The target is a hotdog fold thioesterase from Natrialbaceae.

Target sequence: MTDDVDAAREHIRADPFCGTLGIDFATIEPGYAETTLTVTEDVVNFNGKLHGAVIFALADAAAAAATQADGQTVVGIETNTSFLSAAEPGDTLIATARIIHESSQLNGTRVVVEKEDGTQIAMFRVRGYRIE

Its binding site lay mostly on β-strands, with neighbouring helices and loops adding several charged side chains. The binder was an antibody Fv.

Starting design: VH: QVQLVESGGVVVQPGGSLRLSCAASGFTFSYYFMHWVRQAPGKGLEWVSLISGSEGTTHYSDSVKGRFTISRDNSKNSLYLQMNSLRTEDTALYYCAKGGEPRFSFFVIEAWGQGTLVTVSS VL: QSVLTQPPSASGTPGQRVTISCSGSSADFGDEDVNWYQHLPGTAPKLLIYSNDERASGVPDRFSGSKSGTSASLAISGLQSEDEADYYCAAVGFTNTVVFGGGTKLTVL

In silico complex, binder last:
């Protein structure tokens, strides 16, 4: 069990897309994960604010880590995102994922994205389906 | 049966340092988030800090951030709180506390020790 | 920063039903689960209710919890003298903190 979690952490942290965006996996536990991002000029939209797709990626990565930290493969099948505040270059964001519902094949995960000062940036939910 | 036994509470002067310990038994320590909670004389409960199960991620209340450091040693089933730059308002009974079941209840405080008293006075 | 507000005191007579309220200061509190703790004098606190309405192991069914929007409630039916204690609500605060309410001292008359 512990060896499976350690192996899953290594695989999750090797995510090439998160590496490209500068997303770090600060915490990976079965059912709980944190991802972080320091906003650079490379990830802003045409209005100079952090791109909504990057906010989504930060939250989605946290949810994926939380649901797959024990070695399970889970695919997202439905998401809902509420974008609450903009973020700018120099801001550091933390996305925190917690499983809120789980059955044999389905799970629901809630993610809150905040700046370090507690400003809420986004709220995110994903329904996942366990395969294999 | 879950048991949490705190130690290290003593009288200390303002500006001093102190390390609290908590010995845990009756559960698989590395699976659970652990917390410190305190209660100042005549006051309510105040959450102090948490540390995640095996990866050592920490969070702190604003009142202690930068002064206190939570840590754990999973091989010894032990939780610690290093308290630096102590102030008179840090005087309290400090509880070691176990988080709830993994996956759902990390921020639920499921079990508590009896506490260790820290007194900060000159 | 989240604040949970409880009445500082409550009272009842044996056999009666008592409720203790807990309200959050921010709209975001509506999405957070509330837990309840009992603190009997001279003992460690103990978990009564988690996830708004789930009783912890060994807690009698005369204790119940509920939450609607930014307001949560602990109800004690069939009040007994041993229920005299301090009661605290708690929830996750911003940046993965835990916030306790100020506590309610329950007196059994």
């Amino acid at each position: 069990m512990t060896d499976d979690v350690d192996a899953a952490r290594e695989h999750i942290r090797a995510d090439p897309f998160c590496g490209t965006l500068g997303i770090d996996f600060a915490t990976i536990e079965p059912g709980y994960a944190e991802t972080t991002l320091t906003v650079t000029e490379d990830v802003v939209n045409f209005n100079g604010k952090l791109h909504g797709a990057v906010i989504f990626a930060l939250a989605d990565a946290a949810a994926a880590a939380a649901t797959q930290a024990d070695g399970q493969t889970v695919v997202g099948i439905e998401t809902n995102t509420s974008f609450l505040s903009a973020a700018e270059p120099g801001d550091t964001l933390i996305a925190t994922a917690r499983i809120i519902h789980e059955s044999s094949q389905l799970n629901g995960t809630r993610v809150v994205v905040e700046k370090e000062d507690g400003t809420q940036i986004a709220m995110f939910r994903v329904r996942g389906y366990r395969i294999e | 049966q879950v048991q949490l036994v705190e130690s290290g509470g003593v009288v200390v002067q303002p500006g001093g340092s102190l390390r609290l310990s908590c010995a845990a038994s009756g559960f698989t320590f590395s699976y659970y988030f652990m917390h410190w909670v305190r209660q100042a004389p005549g006051k309510g409960l105040e959450w102090v800090s948490l540390i995640s199960g095996s990866e050592g991620t920490t969070h702190y209340s604003d009142s202690v951030k930068g002064r206190f450091t939570i840590s754990r040693d999973n091989s010894k089933n032990s939780l610690y709180l290093q308290m630096n730059s102590l102030r008179t308002e840090d005087t309290a009974l400090y509880y070691c506390a176990k988080g709830g079941e993994p996956r759902f209840s990390f921020f639920v405080i499921e079990a508590w020790g009896q506490g260790t008293l820290v007194t900060v006075s000159s | 920063q989240s604040v949970l507000t409880q009445p500082p005191s409550a009272s009842g007579t044996p056999g009666q039903r008592v409720t203790i309220s807990c309200s959050g200061s921010s709209a975001d509190f509506g999405d957070e689960d509330v837990n309840w703790y009992q603190h009997l004098p001279g003992t460690a606190p103990k978990l009564l209710i988690y996830s708004n309405d789930e009783r912890a192991s060994g807690v009698p069914d005369r204790f119940s919890g509920s939450k609607s929007g930014t307001s949560a409630s602990l109800a004690i039916s069939g009040l007994q003298s041993e229920d005299e204690a301090d009661y605290y609500c708690a929830a996750v605060g911003f940046t993965n903190t835990v916030v306790f309410g100020g506590g309610t001292k329950l007196t059994v008359l």

Binder residues are marked HC (heavy chain) or LC (light chain) and numbered sequentially along each chain; unmarked residues are the target's. All structures and binding effects here were computed, not measured, and may be mistaken.

## Round 1: HC T57→A

HC T57→A, in CDR-H2, was predicted to strengthen binding greatly and became the running best. Threonine had hydrogen-bonded to T27; alanine gave up that bond, stayed against T27 and also met Y32. Nearby, HC S52 gained a hydrogen bond to E29, while HC S54 lost one to R9. The smaller side chain may have let the loop settle more snugly against the strands.

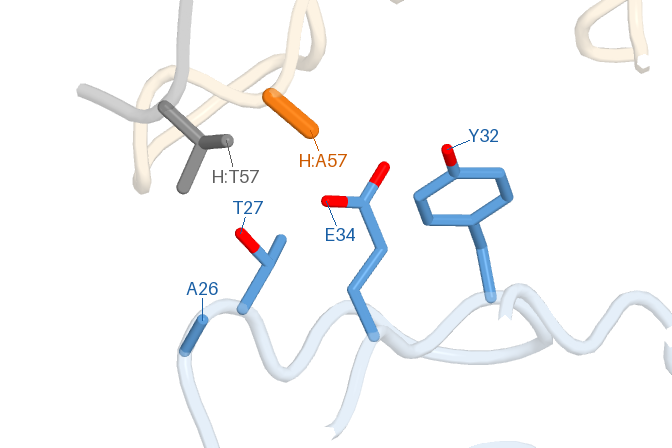
HC T57→A beside target T27 and Y32, with the old side chain gray, the new one orange and target residues blue. Here and below, any dashes link polar atoms that lie close in one sampled model; only those that persist from model to model count as bonds in the text.

## Round 2: HC F33→S and LC F94→L

Pairing HC F33→S in CDR-H1 with LC F94→L in CDR-L3 lowered predicted affinity, and neither was kept. The HC ring had rested on E29 and Y32, whereas serine found no stable partner. The LC ring had covered V112, Q120 and M123, whereas leucine only grazed V112. Lost packing plausibly explained the drop, though the two contributions could not be separated.

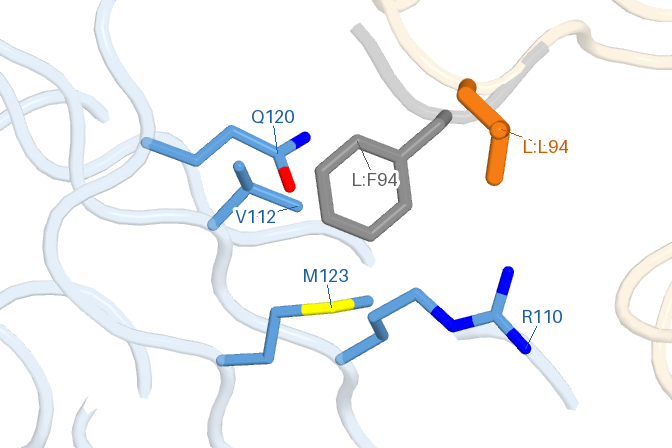
LC F94→L near target V112, Q120 and M123.

## Round 3: HC S52→E and HC R103→N

The variant with HC S52→E and HC R103→N scored far below the running best. The serine had hydrogen-bonded to E29, and the CDR-H3 arginine had formed salt bridges with D70 and E102. The variant could not be placed reliably, so its contacts were unknown. Putting an acid beside E29 and removing a positive charge from an acidic patch were both possible causes.

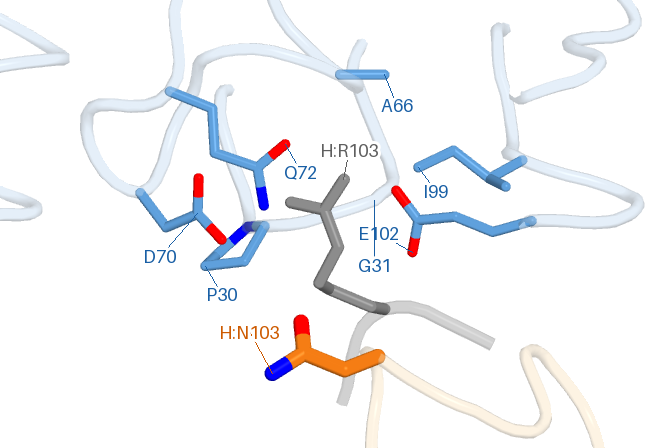
HC R103→N, overlaid on the earlier pose, with target P30, D70 and E102.

## Round 4: HC S52→Y and HC F104→I

With HC S52→Y and HC F104→I, the modelled interface deteriorated sharply. Tyrosine bonded to and leaned on Y32 in place of serine's link to E29, and HC A57 lost its own Y32 contact. In CDR-H3, isoleucine reached only E102, where phenylalanine had also covered I99 and H101. The bulky tyrosine may have crowded CDR-H2, but it was not tested alone.

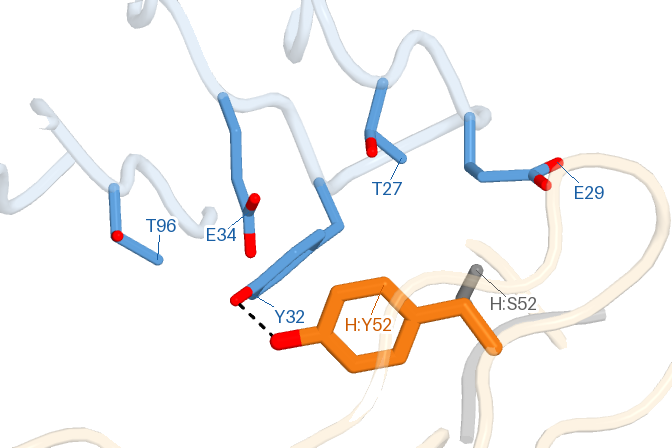
HC S52→Y among target T27, E29 and Y32.

## Round 5: HC E55→I

HC E55→I alone caused a large decrease in predicted affinity. This CDR-H2 glutamate had formed salt bridges with R9 and R13 and a hydrogen bond to the I28 backbone. No dependable binding mode emerged for the variant. A hydrocarbon side chain can supply neither charge nor hydrogen bonds, which suggested that the glutamate was an anchor.

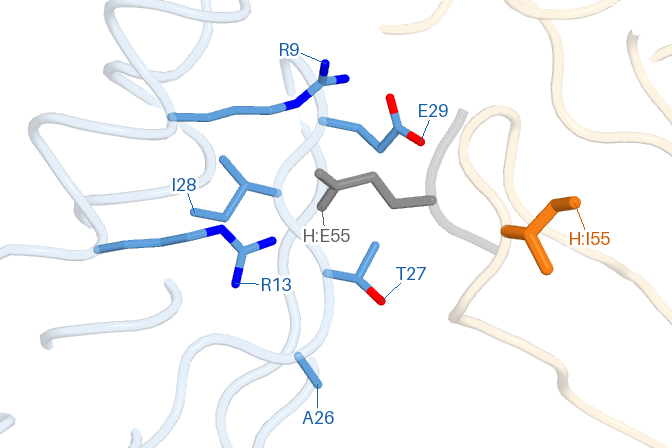
HC E55→I with target R9, R13 and I28.

## Round 6: HC F33→L and HC S52→G

Together, HC F33→L and HC S52→G were predicted to weaken binding severely, leaving the round 1 design in front. The antibody adopted a different pose, with leucine against L84 and glycine just brushing it. Removing both the ring on Y32 and the hydroxyl bonded to E29 probably left too little to hold the original orientation.

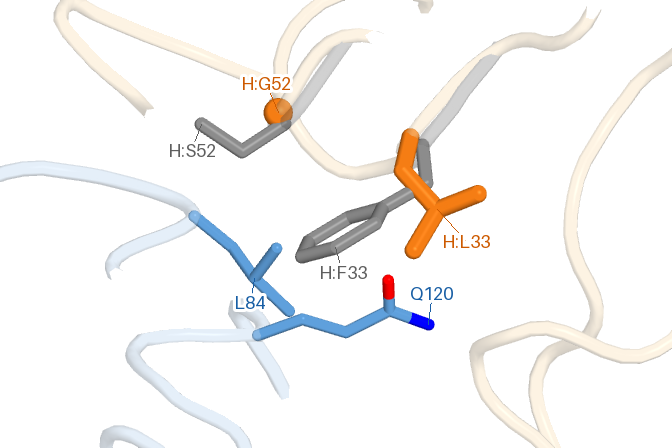
HC F33→L and HC S52→G near target L84 and Q120, with the old binder overlaid on the new pose.

## Round 7: HC F104→S and LC F94→I

Combining HC F104→S with LC F94→I raised predicted affinity, and both were carried forward. Each ring had made substantial contact, yet serine only skimmed I99, and isoleucine lightly touched R110, V112 and Q120. Those local losses did not explain the gain. HC R103, however, added a hydrogen bond to the T67 backbone and packing against D70, so a smaller neighbour may have helped it seat.

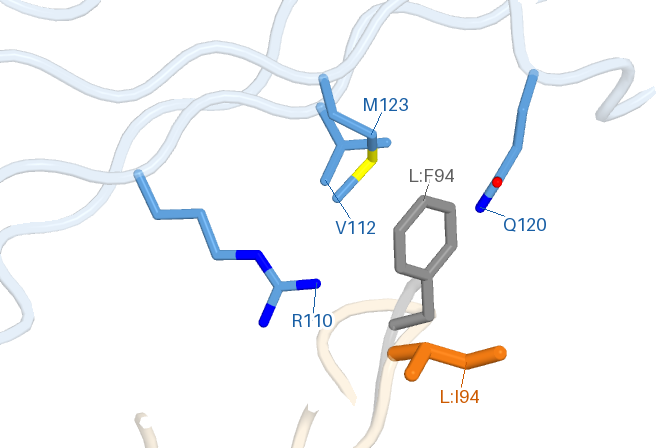
LC F94→I beside target R110, V112, Q120 and M123.

## Round 8: HC Y31→D and LC E32→D

HC Y31→D plus LC E32→D left predicted affinity about level, so the running best stood. In CDR-H1, tyrosine and aspartate alike made only glancing contact with M1 and T2. In CDR-L1, the shorter acid preserved both salt bridges, to R98 and R110. Charge seemed to matter more than reach in this setting.

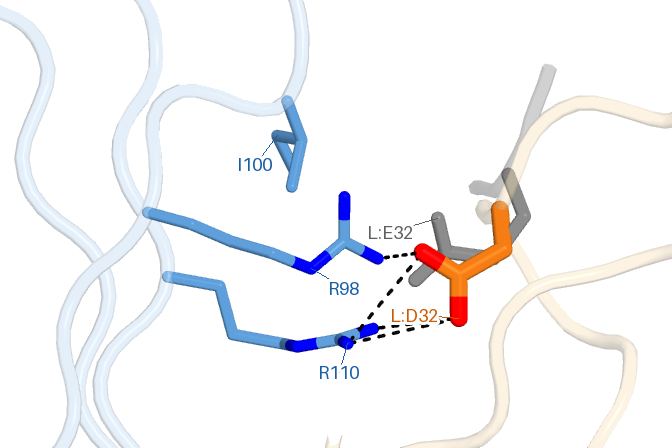
LC E32→D with target R98 and R110.

## Round 9: HC Y31→D and HC F107→Q

When HC Y31→D came with HC F107→Q, the modelled interface improved, and both joined the running best. The aspartate again stayed at the fringe, by M1 and T2. In CDR-H3, phenylalanine's packing on R98 gave way to a hydrogen bond from glutamine to the I99 backbone. An amide suits exposed backbone groups on a strand, making glutamine the likelier contributor, although no variant isolated it.

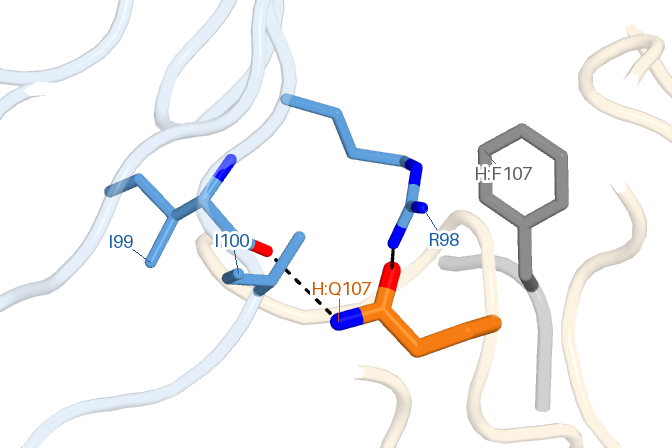
HC F107→Q alongside target R98, I99 and I100.

## Round 10: HC S54→N and HC Q107→D

Predicted affinity decreased with HC S54→N and HC Q107→D, and the pair was dropped. Asparagine kept serine's hydrogen bond to E29, which came from the binder's main chain. Aspartate lost glutamine's bond to I99 and found no lasting replacement. Unlike an amide, a carboxylate cannot donate a hydrogen bond, which may have accounted for the decline.

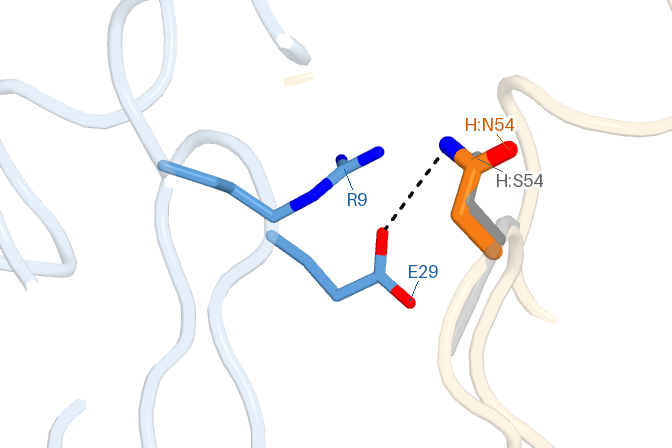
HC S54→N near target R9 and E29.

## Round 11: HC G53→Y and LC N96→Y

Introducing two tyrosines, HC G53→Y and LC N96→Y, gave a design that scored far below the running best. The glycine's backbone had bonded to E29, while the CDR-L3 asparagine had lightly contacted T96, R98 and V112. The variant's placement was too uncertain to read contacts from. Either ring may have lacked room, or CDR-H2 may have needed glycine's backbone flexibility.

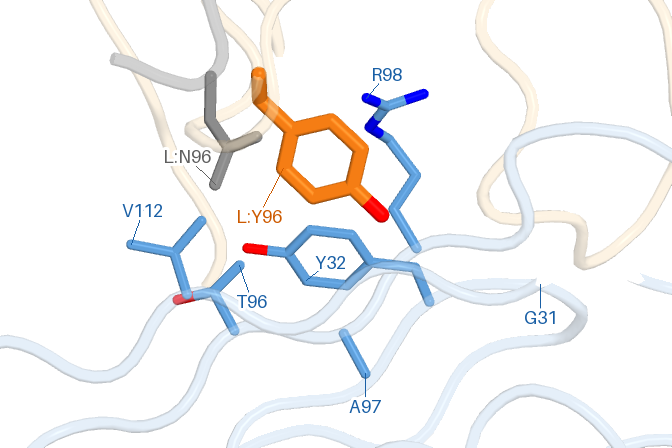
LC N96→Y, superimposed on the earlier pose, with target T96, R98 and V112.

## Round 12: LC E32→D and LC E54→K

LC E32→D with LC E54→K made predicted affinity much lower. Aspartate again retained the bridges to R98 and R110, and LC position 54, in CDR-L2, had no consistent target contact before or after. Elsewhere, HC Q107 lost its bond to I99, but the contacts hardly explained so large a fall. Since the shorter acid was tolerated in round 8, albeit on another background, the charge reversal was the stronger suspect, perhaps through longer-range repulsion from the target's arginines.

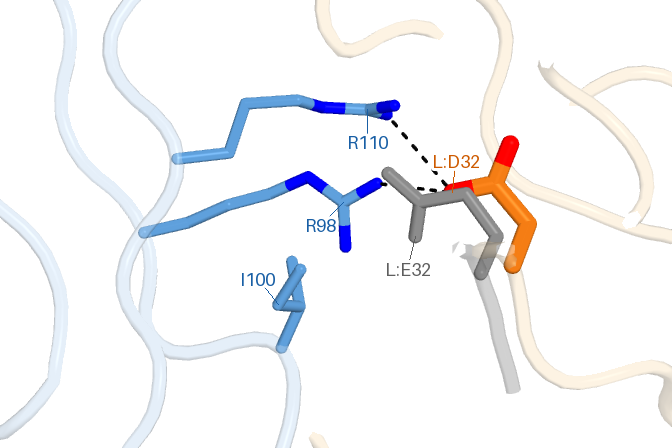
LC E32→D beside target R98, I100 and R110.

## Round 13: HC R103→F

The single mutation HC R103→F was predicted to weaken binding drastically. Arginine had bridged to D70 and E102, hydrogen-bonded to Q72 and the T67 backbone, and lain against P30. With phenylalanine, no trustworthy pose was found. As with asparagine in round 3, the replacement was uncharged, suggesting that this patch needed a long, positive hydrogen-bond donor.

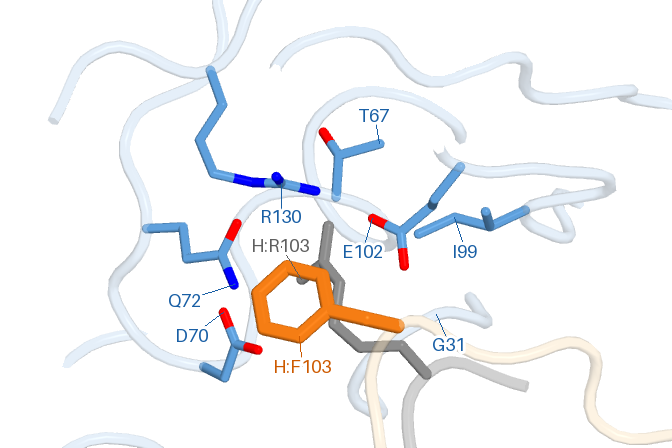
HC R103→F, laid over the earlier pose, with target T67, D70, Q72 and E102.

## Round 14: LC D31→E

LC D31→E, in CDR-L1, scored about even with the running best and was not adopted. Aspartate had paired with both R110 and R125; glutamate bridged only to R125 but also packed against it. HC D31 gained a hydrogen bond to T2, and the gains and loss apparently cancelled.

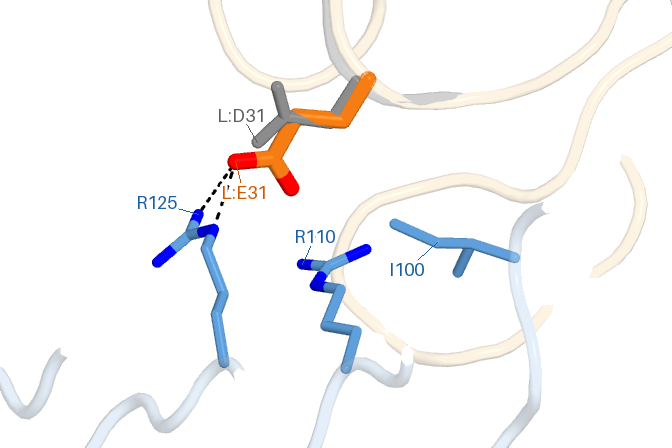
LC D31→E near target R110 and R125.

## What the predictions favored

The best design overall came from round 9 and had far higher predicted affinity than the start, with a confidently modelled interface. It carried HC Y31→D, HC T57→A, HC F104→S, HC F107→Q and LC F94→I.

Final design: VH: QVQLVESGGVVVQPGGSLRLSCAASGFTFSDYFMHWVRQAPGKGLEWVSLISGSEGATHYSDSVKGRFTISRDNSKNSLYLQMNSLRTEDTALYYCAKGGEPRSSFQVIEAWGQGTLVTVSS VL: QSVLTQPPSASGTPGQRVTISCSGSSADFGDEDVNWYQHLPGTAPKLLIYSNDERASGVPDRFSGSKSGTSASLAISGLQSEDEADYYCAAVGITNTVVFGGGTKLTVL

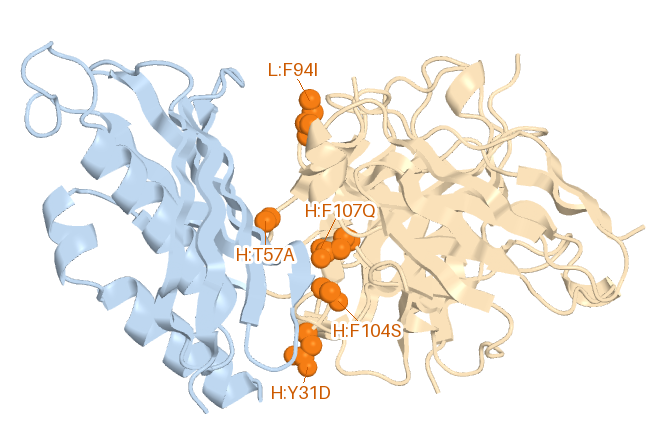
The final complex, with the target pale blue, the binder pale orange and side chains that differ from the start as orange spheres.

The predictions favored complementary charge at three patches: HC E55 against R9 and R13, HC R103 against D70 and E102, and acids at LC positions 31 and 32 against R98, R110 and R125. Around E29 and Y32, they favored a compact CDR-H2, with HC S52, HC G53 and especially HC A57, next to the aromatic HC F33. Paired mutations also pointed, less directly, to an amide at HC position 107 for the I99 backbone, and showed that rings were dispensable at HC position 104 and LC position 94.

The clearest thing to avoid was a hydrophobic replacement for HC E55 or HC R103. Variants also fared poorly when they included bulk at HC positions 52 or 53 or LC position 96, a smaller residue at HC position 33, an acid at HC position 107, or a positive charge at LC position 54, though each of those came with a second mutation.